# Editing a helical minibinder against a bacterial flavoprotein

A phenylalanine projected from a helical patch on the target, a flavoprotein from the candidate bacterial phyla, with other nonpolar side chains nearby and charged ones around the rim. A 66-residue minibinder was modelled against this patch.

Target sequence: MKIAWCITGAEMFLNEVIELIRKIDKEKVEIFLSKSAMEILARYKILEKLEGYKINDEGNTSIFVITKLFSGRFDKIVIAPCSTNTIAKMVHGISDTLVTNIFSQGGKLRIPIYILPSDNQEFIEFSTISGKKHLLFMREIDRENLKKLAKFEGVKIFNNVRELEAALFDQG

Starting binder sequence: SAANLEALFAATRRLYQAAAEYARNGDLAGYNRELDEVRKFGPSEAEMKELQDELQETIDWVRSQQ

The two are predicted to dock like this:
């Protein structure tokens, strides 16, 4: 099984996702980074944890890289973490980024697509550096987009990294 | 550019099909013709090399199934 693993610009689940990728043999996964994902991985010095993996960075590749999907070697596409902005584009048929083009072409190829939304709860709590707590509420449009995404043929949405891991390794 | 991308994807699909046919039945002329069609889209030398490496892996895999 070979996986096309797309990472978008979201910090939720990111560390767990990176650790999950590291459980996969380097030759069995190829990574596709959005511009925002690359910025986050570089800022927090997480990119070095992916040393030895084949990485396609949107900022340093042309859209030609998507032609790799036509090799027939990818058995699955994973988009994790998947930002709310990327979901909005996907459900409205907008394919203007590396990841949204992989989603659209992968769907046309009938490649199964596993998605871990970064924002999949009614609200989340976070603390600022000063220790103040804040609530981030899911917008109605984000909830509606998740519902639309769940109806796409070949798309499976996961609630956490543990569920995603179980689905990826329960193939054997 | 959106129309150009769809044409690139279509040409690339045909190229992978032609690589598999070349591996199965030796149709090198068909493979070379489709390779030239993708080349018209102007990929860099590095992009073209990576594509040809992927195509060779496809060819090798198809041959191993025979």
């Amino acid at each position: 099984m070979k996986i096309a693993w797309c990472i978008t610009g979201a910090e939720m689940f990111l560390n767990e996702v990176i650790e999950l990728i590291r459980k996969i043999d380097k030759e069995k996964v190829e990574i596709f980074l959005s511009k925002s994902a690359m910025e986050i991985l570089a800022r927090y010095k997480i990119l070095e944890k992916l040393e030895g993996y084949k990485i396609n960075d949107e900022g340093n590749t042309s859209i030609f890289v998507i032609t790799k999907l036509f090799s027939g070697r990818f058995d699955k596409i994973v988009i994790a973490p998947c930002s709310t902005n990327t979901i909005a584009k996907m459900v409205h048929g907008i394919s203007d980024t590396l990841v949204t083009n992989i989603f659209s072409q992968g769907g046309k190829l009938r490649i199964p697509i596993y998605i871990l939304p970064s924002d999949n709860q009614e609200f989340i709590e976070f603390s600022t550096i000063s220790g103040k707590k804040h609530l981030l509420f899911m917008r109605e449009i984000d909830r509606e987009n998740l519902k639309k995404l769940a109806k796409f043929e070949g798309v499976k949405i996961f609630n956490n990294v543990r569920e995603l891991e179980a689905a990826l390794f329960d193939q054997g | 550019s959106a129309a150009n991308l769809e044409a690139l994807f279509a040409a690339t699909r045909r190229l992978y099909q032609a690589a598999a046919e070349y591996a199965r039945n030796g149709d090198l002329a068909g493979y070379n013709r489709e390779l030239d069609e993708v080349r018209k889209f102007g990929p860099s030398e590095a992009e073209m090399k990576e594509l040809q490496d992927e195509l060779q892996e496809t060819i090798d895999w198809v041959r191993s199934q025979q």

All structures and changes in binding were computed, and none was checked by measurement.

The binder's first helix lay along target Ile63, Phe64, Thr67 and Phe70, while its third approached target Lys68 and Arg73. Each edit was made in the working design, the best binder up to that point.

## Design 1: p.Arg13Gly

Predicted affinity following p.Arg13Gly was maintained relative to the starting binder. Binder Arg13, in the first helix, had rested against target Phe70, which glycine only grazed. That contact appeared dispensable here, but the edit was not retained.

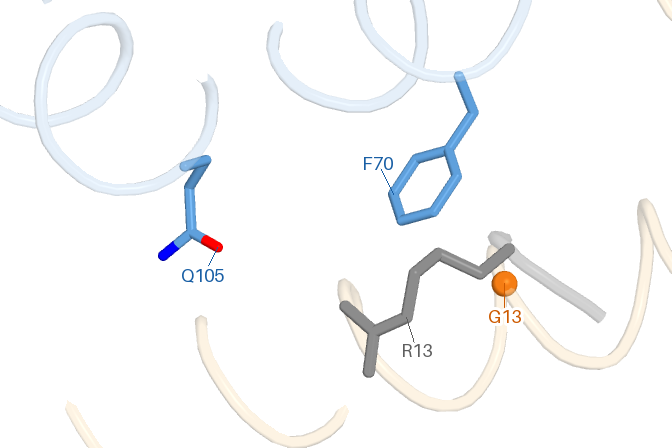
The p.Arg13Gly edit near target Phe70 and Gln105, with the old side chain gray, the new one orange and target residues blue. Here and below, any dashes link polar atoms that lie close in one sampled model; the text counts only contacts that most of the models share.

## Design 2: p.Pro43Leu

The p.Pro43Leu edit greatly improved predicted binding and entered the working design. Both residues met target Phe64 from the loop before the binder's third helix. Binder Thr12 also gained contact with that ring, and Trp61 with target Gly72, while other contacts lapsed. A small reseating may have helped, but the cause was unclear.

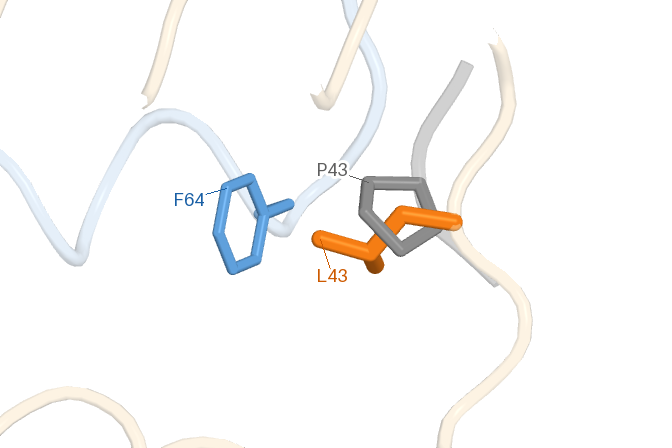
The p.Pro43Leu edit beside target Phe64.

## Design 3: p.Glu54Tyr

In the model, p.Glu54Tyr seemed to enhance affinity greatly, and it was carried forward. Binder Glu54, in the third helix, had formed a salt bridge with target Arg73 but lay near the like-charged target Glu30. Tyrosine gave up both interactions, kept contact with target Lys68 and reached target Phe64 and Val65. Covering this nonpolar surface, perhaps with relief of repulsion, probably outweighed the lost bridge.

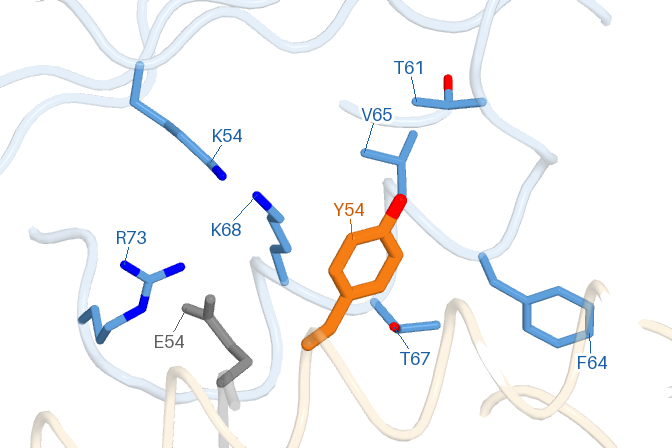
The p.Glu54Tyr edit among target residues including Phe64, Val65, Lys68 and Arg73.

## Design 4: p.Glu6Leu and p.Trp61Leu

According to the prediction, p.Glu6Leu with p.Trp61Leu made the binder far worse at holding the target. Binder Glu6, in the first helix, had hydrogen-bonded to target Gln105 and paired with Lys108. Binder Trp61, in the third, had covered target Gly72 and Arg73. Neither leucine kept a lasting contact, and the binder shifted. Either loss could have been responsible, and both edits were discarded.

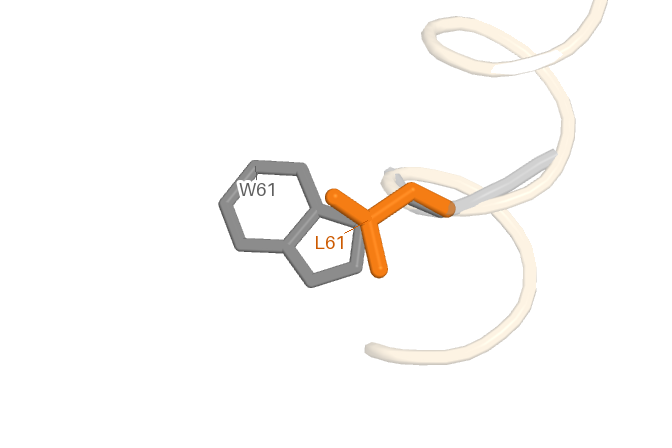
The p.Trp61Leu edit, with the old binder laid onto the new pose and no target residue close enough to draw.

## Design 5: p.Glu47Trp

The p.Glu47Trp variant was predicted to bind worse and was set aside. Like the glutamate, tryptophan touched target Phe64 from the third helix, and it added target Ser62. Elsewhere, binder Arg13 lost a hydrogen bond to target Gln105. The bulky ring may have disturbed the fit.

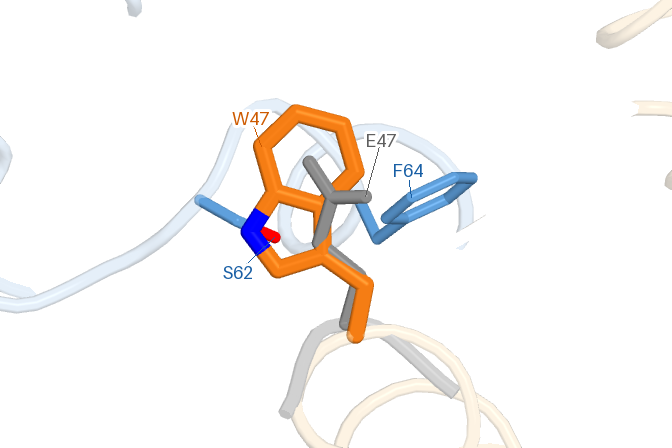
The p.Glu47Trp edit beside target Ser62 and Phe64.

## Design 6: p.Glu57Thr

By computation, p.Glu57Thr likely disfavored complex formation, so it was dropped. Although near target Glu30, binder Glu57 in the third helix had formed salt bridges with target Lys54, Lys68 and Arg73. The shorter, neutral threonine managed only a hydrogen bond to Arg73, suggesting that this basic cluster rewarded a negative charge.

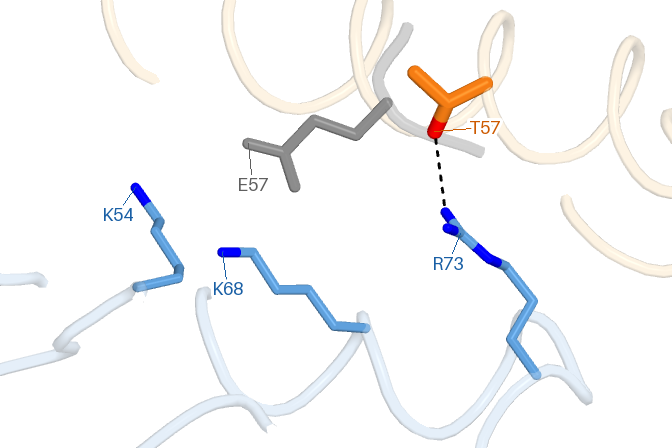
The p.Glu57Thr edit facing target Lys54, Lys68 and Arg73.

## Design 7: p.Phe9Leu

Following p.Phe9Leu, computed affinity stayed about level with the working design, which was left unchanged. Binder Phe9, in the first helix, had touched target Ile63, Thr67, Phe70 and Gln105. Leucine settled against target Ile66 and Phe70, so nonpolar contact without an aromatic ring apparently sufficed.

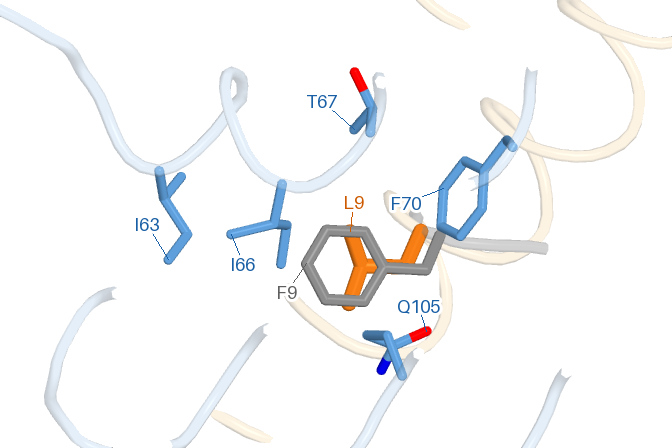
The p.Phe9Leu edit among target Ile63, Ile66, Thr67, Phe70 and Gln105.

## Design 8: p.Glu6Lys and p.Tyr16Asn

Together, p.Glu6Lys and p.Tyr16Asn severely impaired predicted binding and were rejected. The variant could not be placed reliably on the target. Lysine might have repelled target Lys108. Asparagine was probably too short to replace binder Tyr16, which had hydrogen-bonded to target Thr67 from the first helix and leaned on target Phe70 and Ser71. The effects could not be separated.

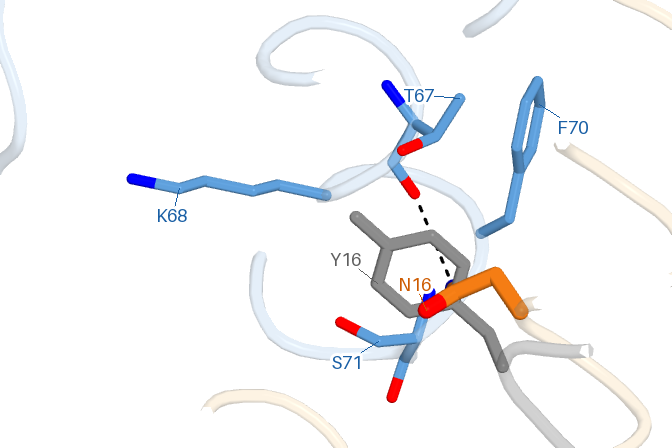
The p.Tyr16Asn edit near target Thr67, Lys68, Phe70 and Ser71.

## Design 9: p.Tyr16Ile and p.Glu57Ala

Combining p.Tyr16Ile with p.Glu57Ala seemed to diminish modelled affinity sharply, and neither was kept. No trustworthy binding arrangement emerged. Isoleucine lacked the hydroxyl that could bond to target Thr67, and alanine lacked the charge for the basic cluster, so both may have contributed.

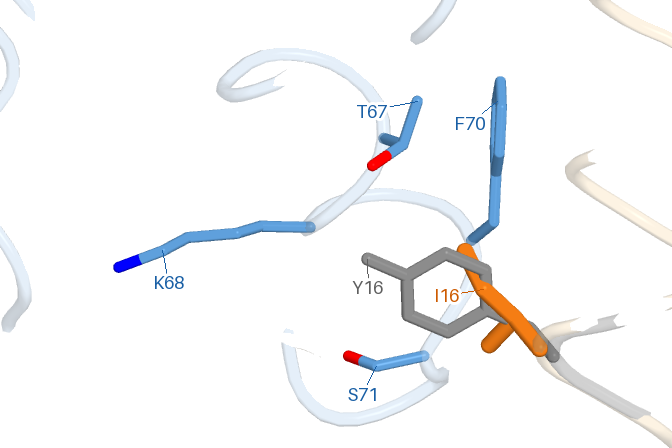
The p.Tyr16Ile edit, with the variant laid onto the earlier pose near target Thr67, Phe70 and Ser71.

## Design 10: p.Arg13Leu and p.Glu57Ile

The prediction had p.Arg13Leu with p.Glu57Ile holding the target far less well, and the pair was abandoned. The binder's position was again uncertain. Leucine could not supply binder Arg13's hydrogen bond to target Gln105, nor isoleucine the salt bridges of binder Glu57. Design 6 made the lost acid a plausible contributor, without clearing the leucine.

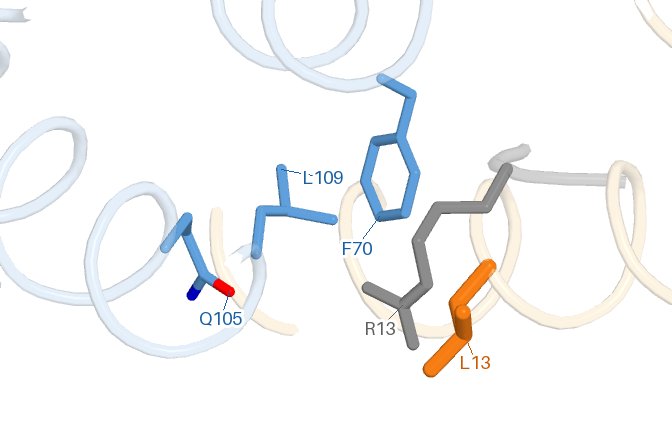
The p.Arg13Leu edit near target Phe70, Gln105 and Leu109.

## Design 11: p.Tyr54Trp

The p.Tyr54Trp variant was expected to bind far worse, so tyrosine stayed. Tryptophan met the same target residues, Phe64, Val65 and Lys68, while binder Glu50 lost a hydrogen bond to target Ser62. The larger ring may have fitted awkwardly, though the contacts hardly explained so large a drop.

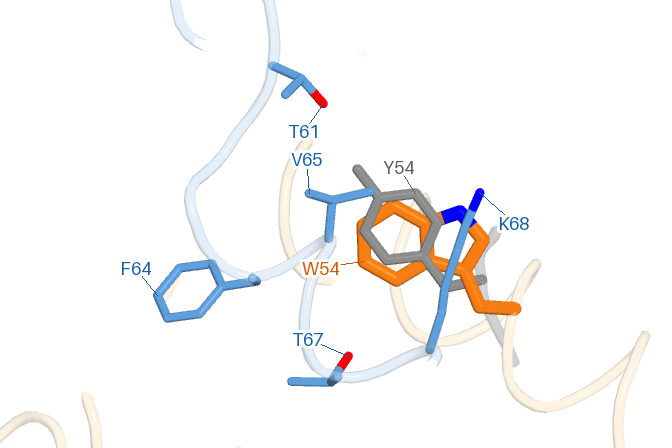
The p.Tyr54Trp edit among target residues including Phe64, Val65 and Lys68.

## Design 12: p.Ala2Ile

The p.Ala2Ile edit likely left modelled complex formation unaffected and was not adopted. At the start of the binder's first helix, neither residue consistently reached the target, so the added nonpolar surface presumably had nothing to cover.

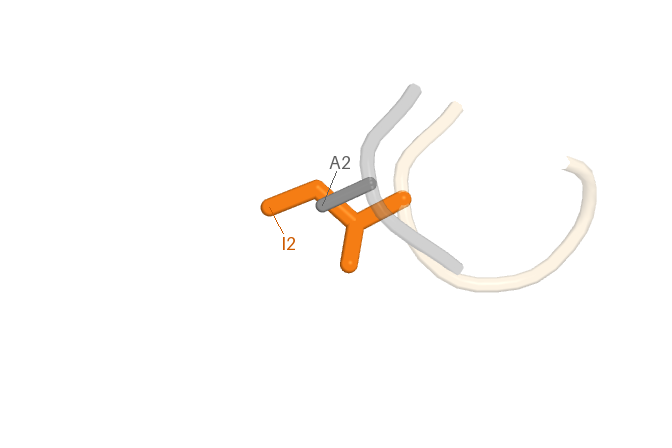
The p.Ala2Ile edit, with no target residue close enough to draw.

## Design 13: p.Thr12Ala and p.Leu43Pro

Predicted affinity increased following p.Thr12Ala with p.Leu43Pro, and this variant became the working design. In the first helix, alanine preserved threonine's contacts with target Thr67 and Phe70, and the restored proline still met target Phe64. Binder Val38 and Leu51 also closed onto Phe64, although binder Tyr16 lost its bond to the backbone of target Thr67.

Small, helix-favoring alanine may have allowed a closer fit, but neither edit could be credited alone. Leucine had been favored at binder position 43 in Design 2, so its value may have depended on the surrounding sequence.

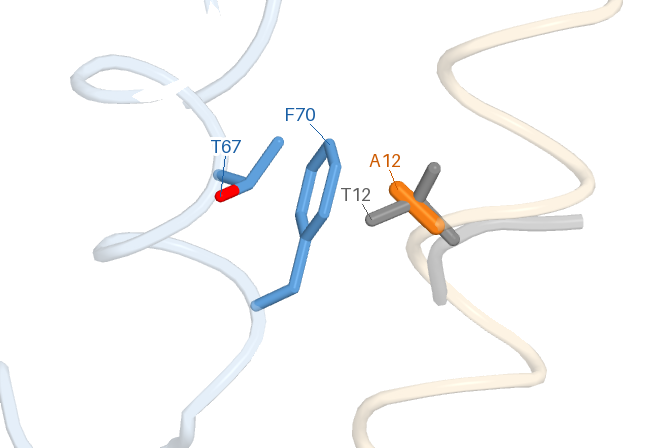
The p.Thr12Ala edit beside target Thr67 and Phe70.

## Design 14: p.Leu8Phe and p.Phe9Ile

The pairing of p.Leu8Phe and p.Phe9Ile badly weakened computed binding and was not pursued. In the first helix, the new binder Phe8 extended leucine's contact with target Phe64 to Ile63 and Thr67. Binder Ile9 kept target Phe70 and Gln105 but lost Ile63, Ile66 and Thr67. Moving the ring one position along apparently did not reproduce the earlier fit, though either edit could have been at fault.

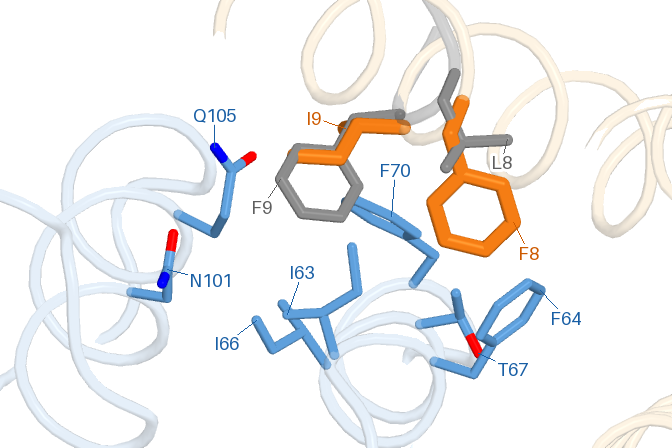
The p.Leu8Phe and p.Phe9Ile edits among target residues including Ile63, Phe64, Ile66, Thr67 and Phe70.

## Design 15: p.Glu6Asp and p.Tyr54Ile

In the model, p.Glu6Asp with p.Tyr54Ile seemed to reduce affinity greatly, and both were discarded. Aspartate preserved the salt bridge to target Lys108. Isoleucine touched target Val65 and Lys68 but missed Phe64, and binder Glu57 lost its bridge to target Arg73. The missing ring was a plausible cause, although it was not isolated.

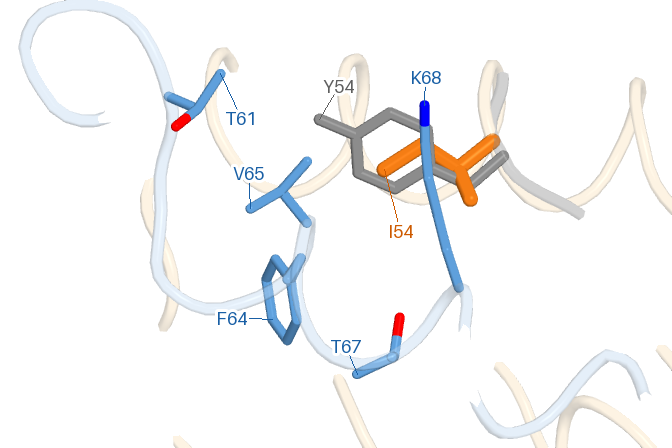
The p.Tyr54Ile edit among target residues including Phe64, Val65 and Lys68.

## Design 16: p.Leu8Tyr

According to the prediction, p.Leu8Tyr left the binder much poorer at holding the target, so leucine remained. Both side chains lay against target Phe64, and the contacts did not explain the decline. Taken with Design 14, it suggested that an aromatic ring fitted poorly here.

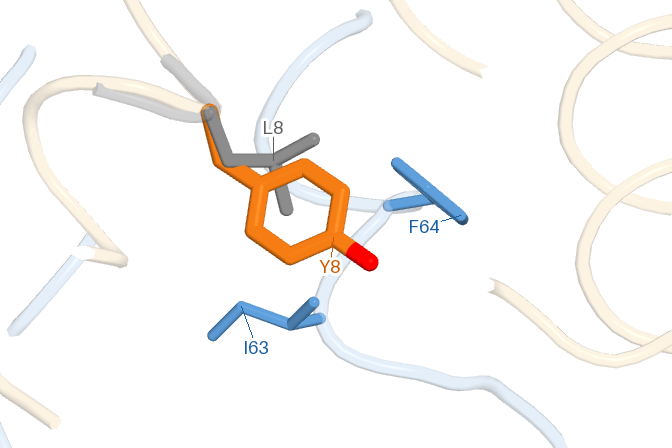
The p.Leu8Tyr edit beside target Ile63 and Phe64.

## Design 17: p.Phe9Thr

The p.Phe9Thr variant bound far worse in the model and was rejected. Threonine kept target Phe70 and Gln105 but lost Ile63, Ile66 and Thr67. The binder shifted, breaking its Glu6 bridge to target Lys108 and its Tyr16 contacts with target Thr67. Threonine and isoleucine both branch near the backbone and both missed target Ile66, which the tolerated leucine had reached, so reach and shape probably mattered.

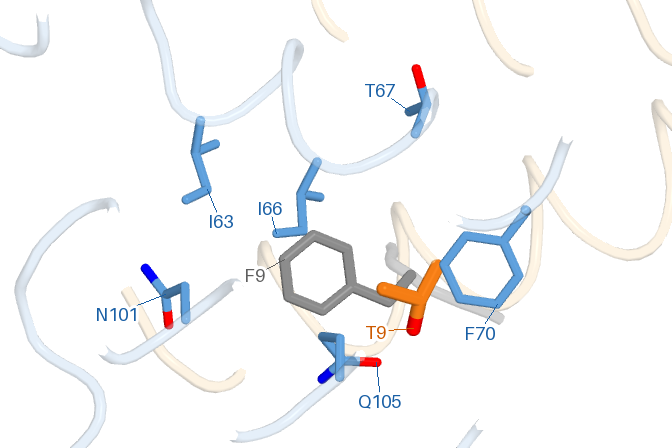
The p.Phe9Thr edit among target residues including Ile63, Ile66, Thr67 and Phe70.

## The resulting binder and the target's preferences

Design 13 was the best overall, with a confidently modelled interface and far better predicted binding than the start. Its net edits were p.Thr12Ala and p.Glu54Tyr.

Final binder sequence: SAANLEALFAAARRLYQAAAEYARNGDLAGYNRELDEVRKFGPSEAEMKELQDYLQETIDWVRSQQ

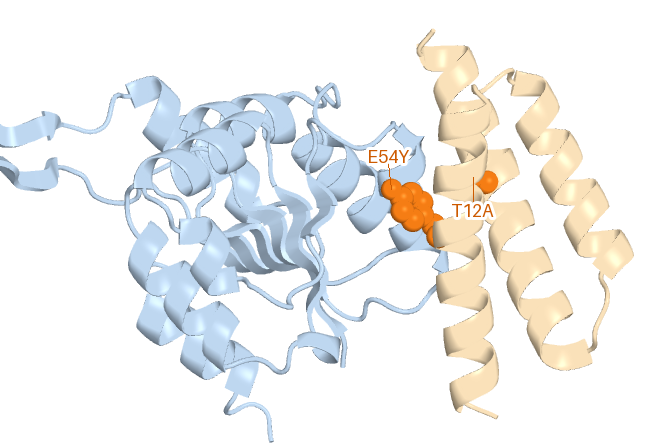
The final complex, with the target pale blue, the binder pale orange and side chains that differ from the start shown as orange spheres.

The predictions favored a fitted nonpolar cover for target Phe64, supplied by binder Leu8, Val38, Pro43, Leu51 and Tyr54. Tyrosine was the preferred residue tried at position 54. Toward target Ile66 and Phe70, binder position 9 suited phenylalanine or leucine, with a small alanine accommodated nearby at position 12.

Around the rim, they favored an acid at binder position 57 facing target Lys54, Lys68 and Arg73. They also supported keeping binder Glu6 by target Lys108, Tyr16 by target Thr67 and Trp61 by target Gly72 and Arg73, although these were changed only in pairs.

They disfavored aromatic rings at binder position 8, tryptophan at 47 or 54, threonine at 9 and loss of the charge at 57. Added bulk, even with added contacts, did not reliably improve predicted binding.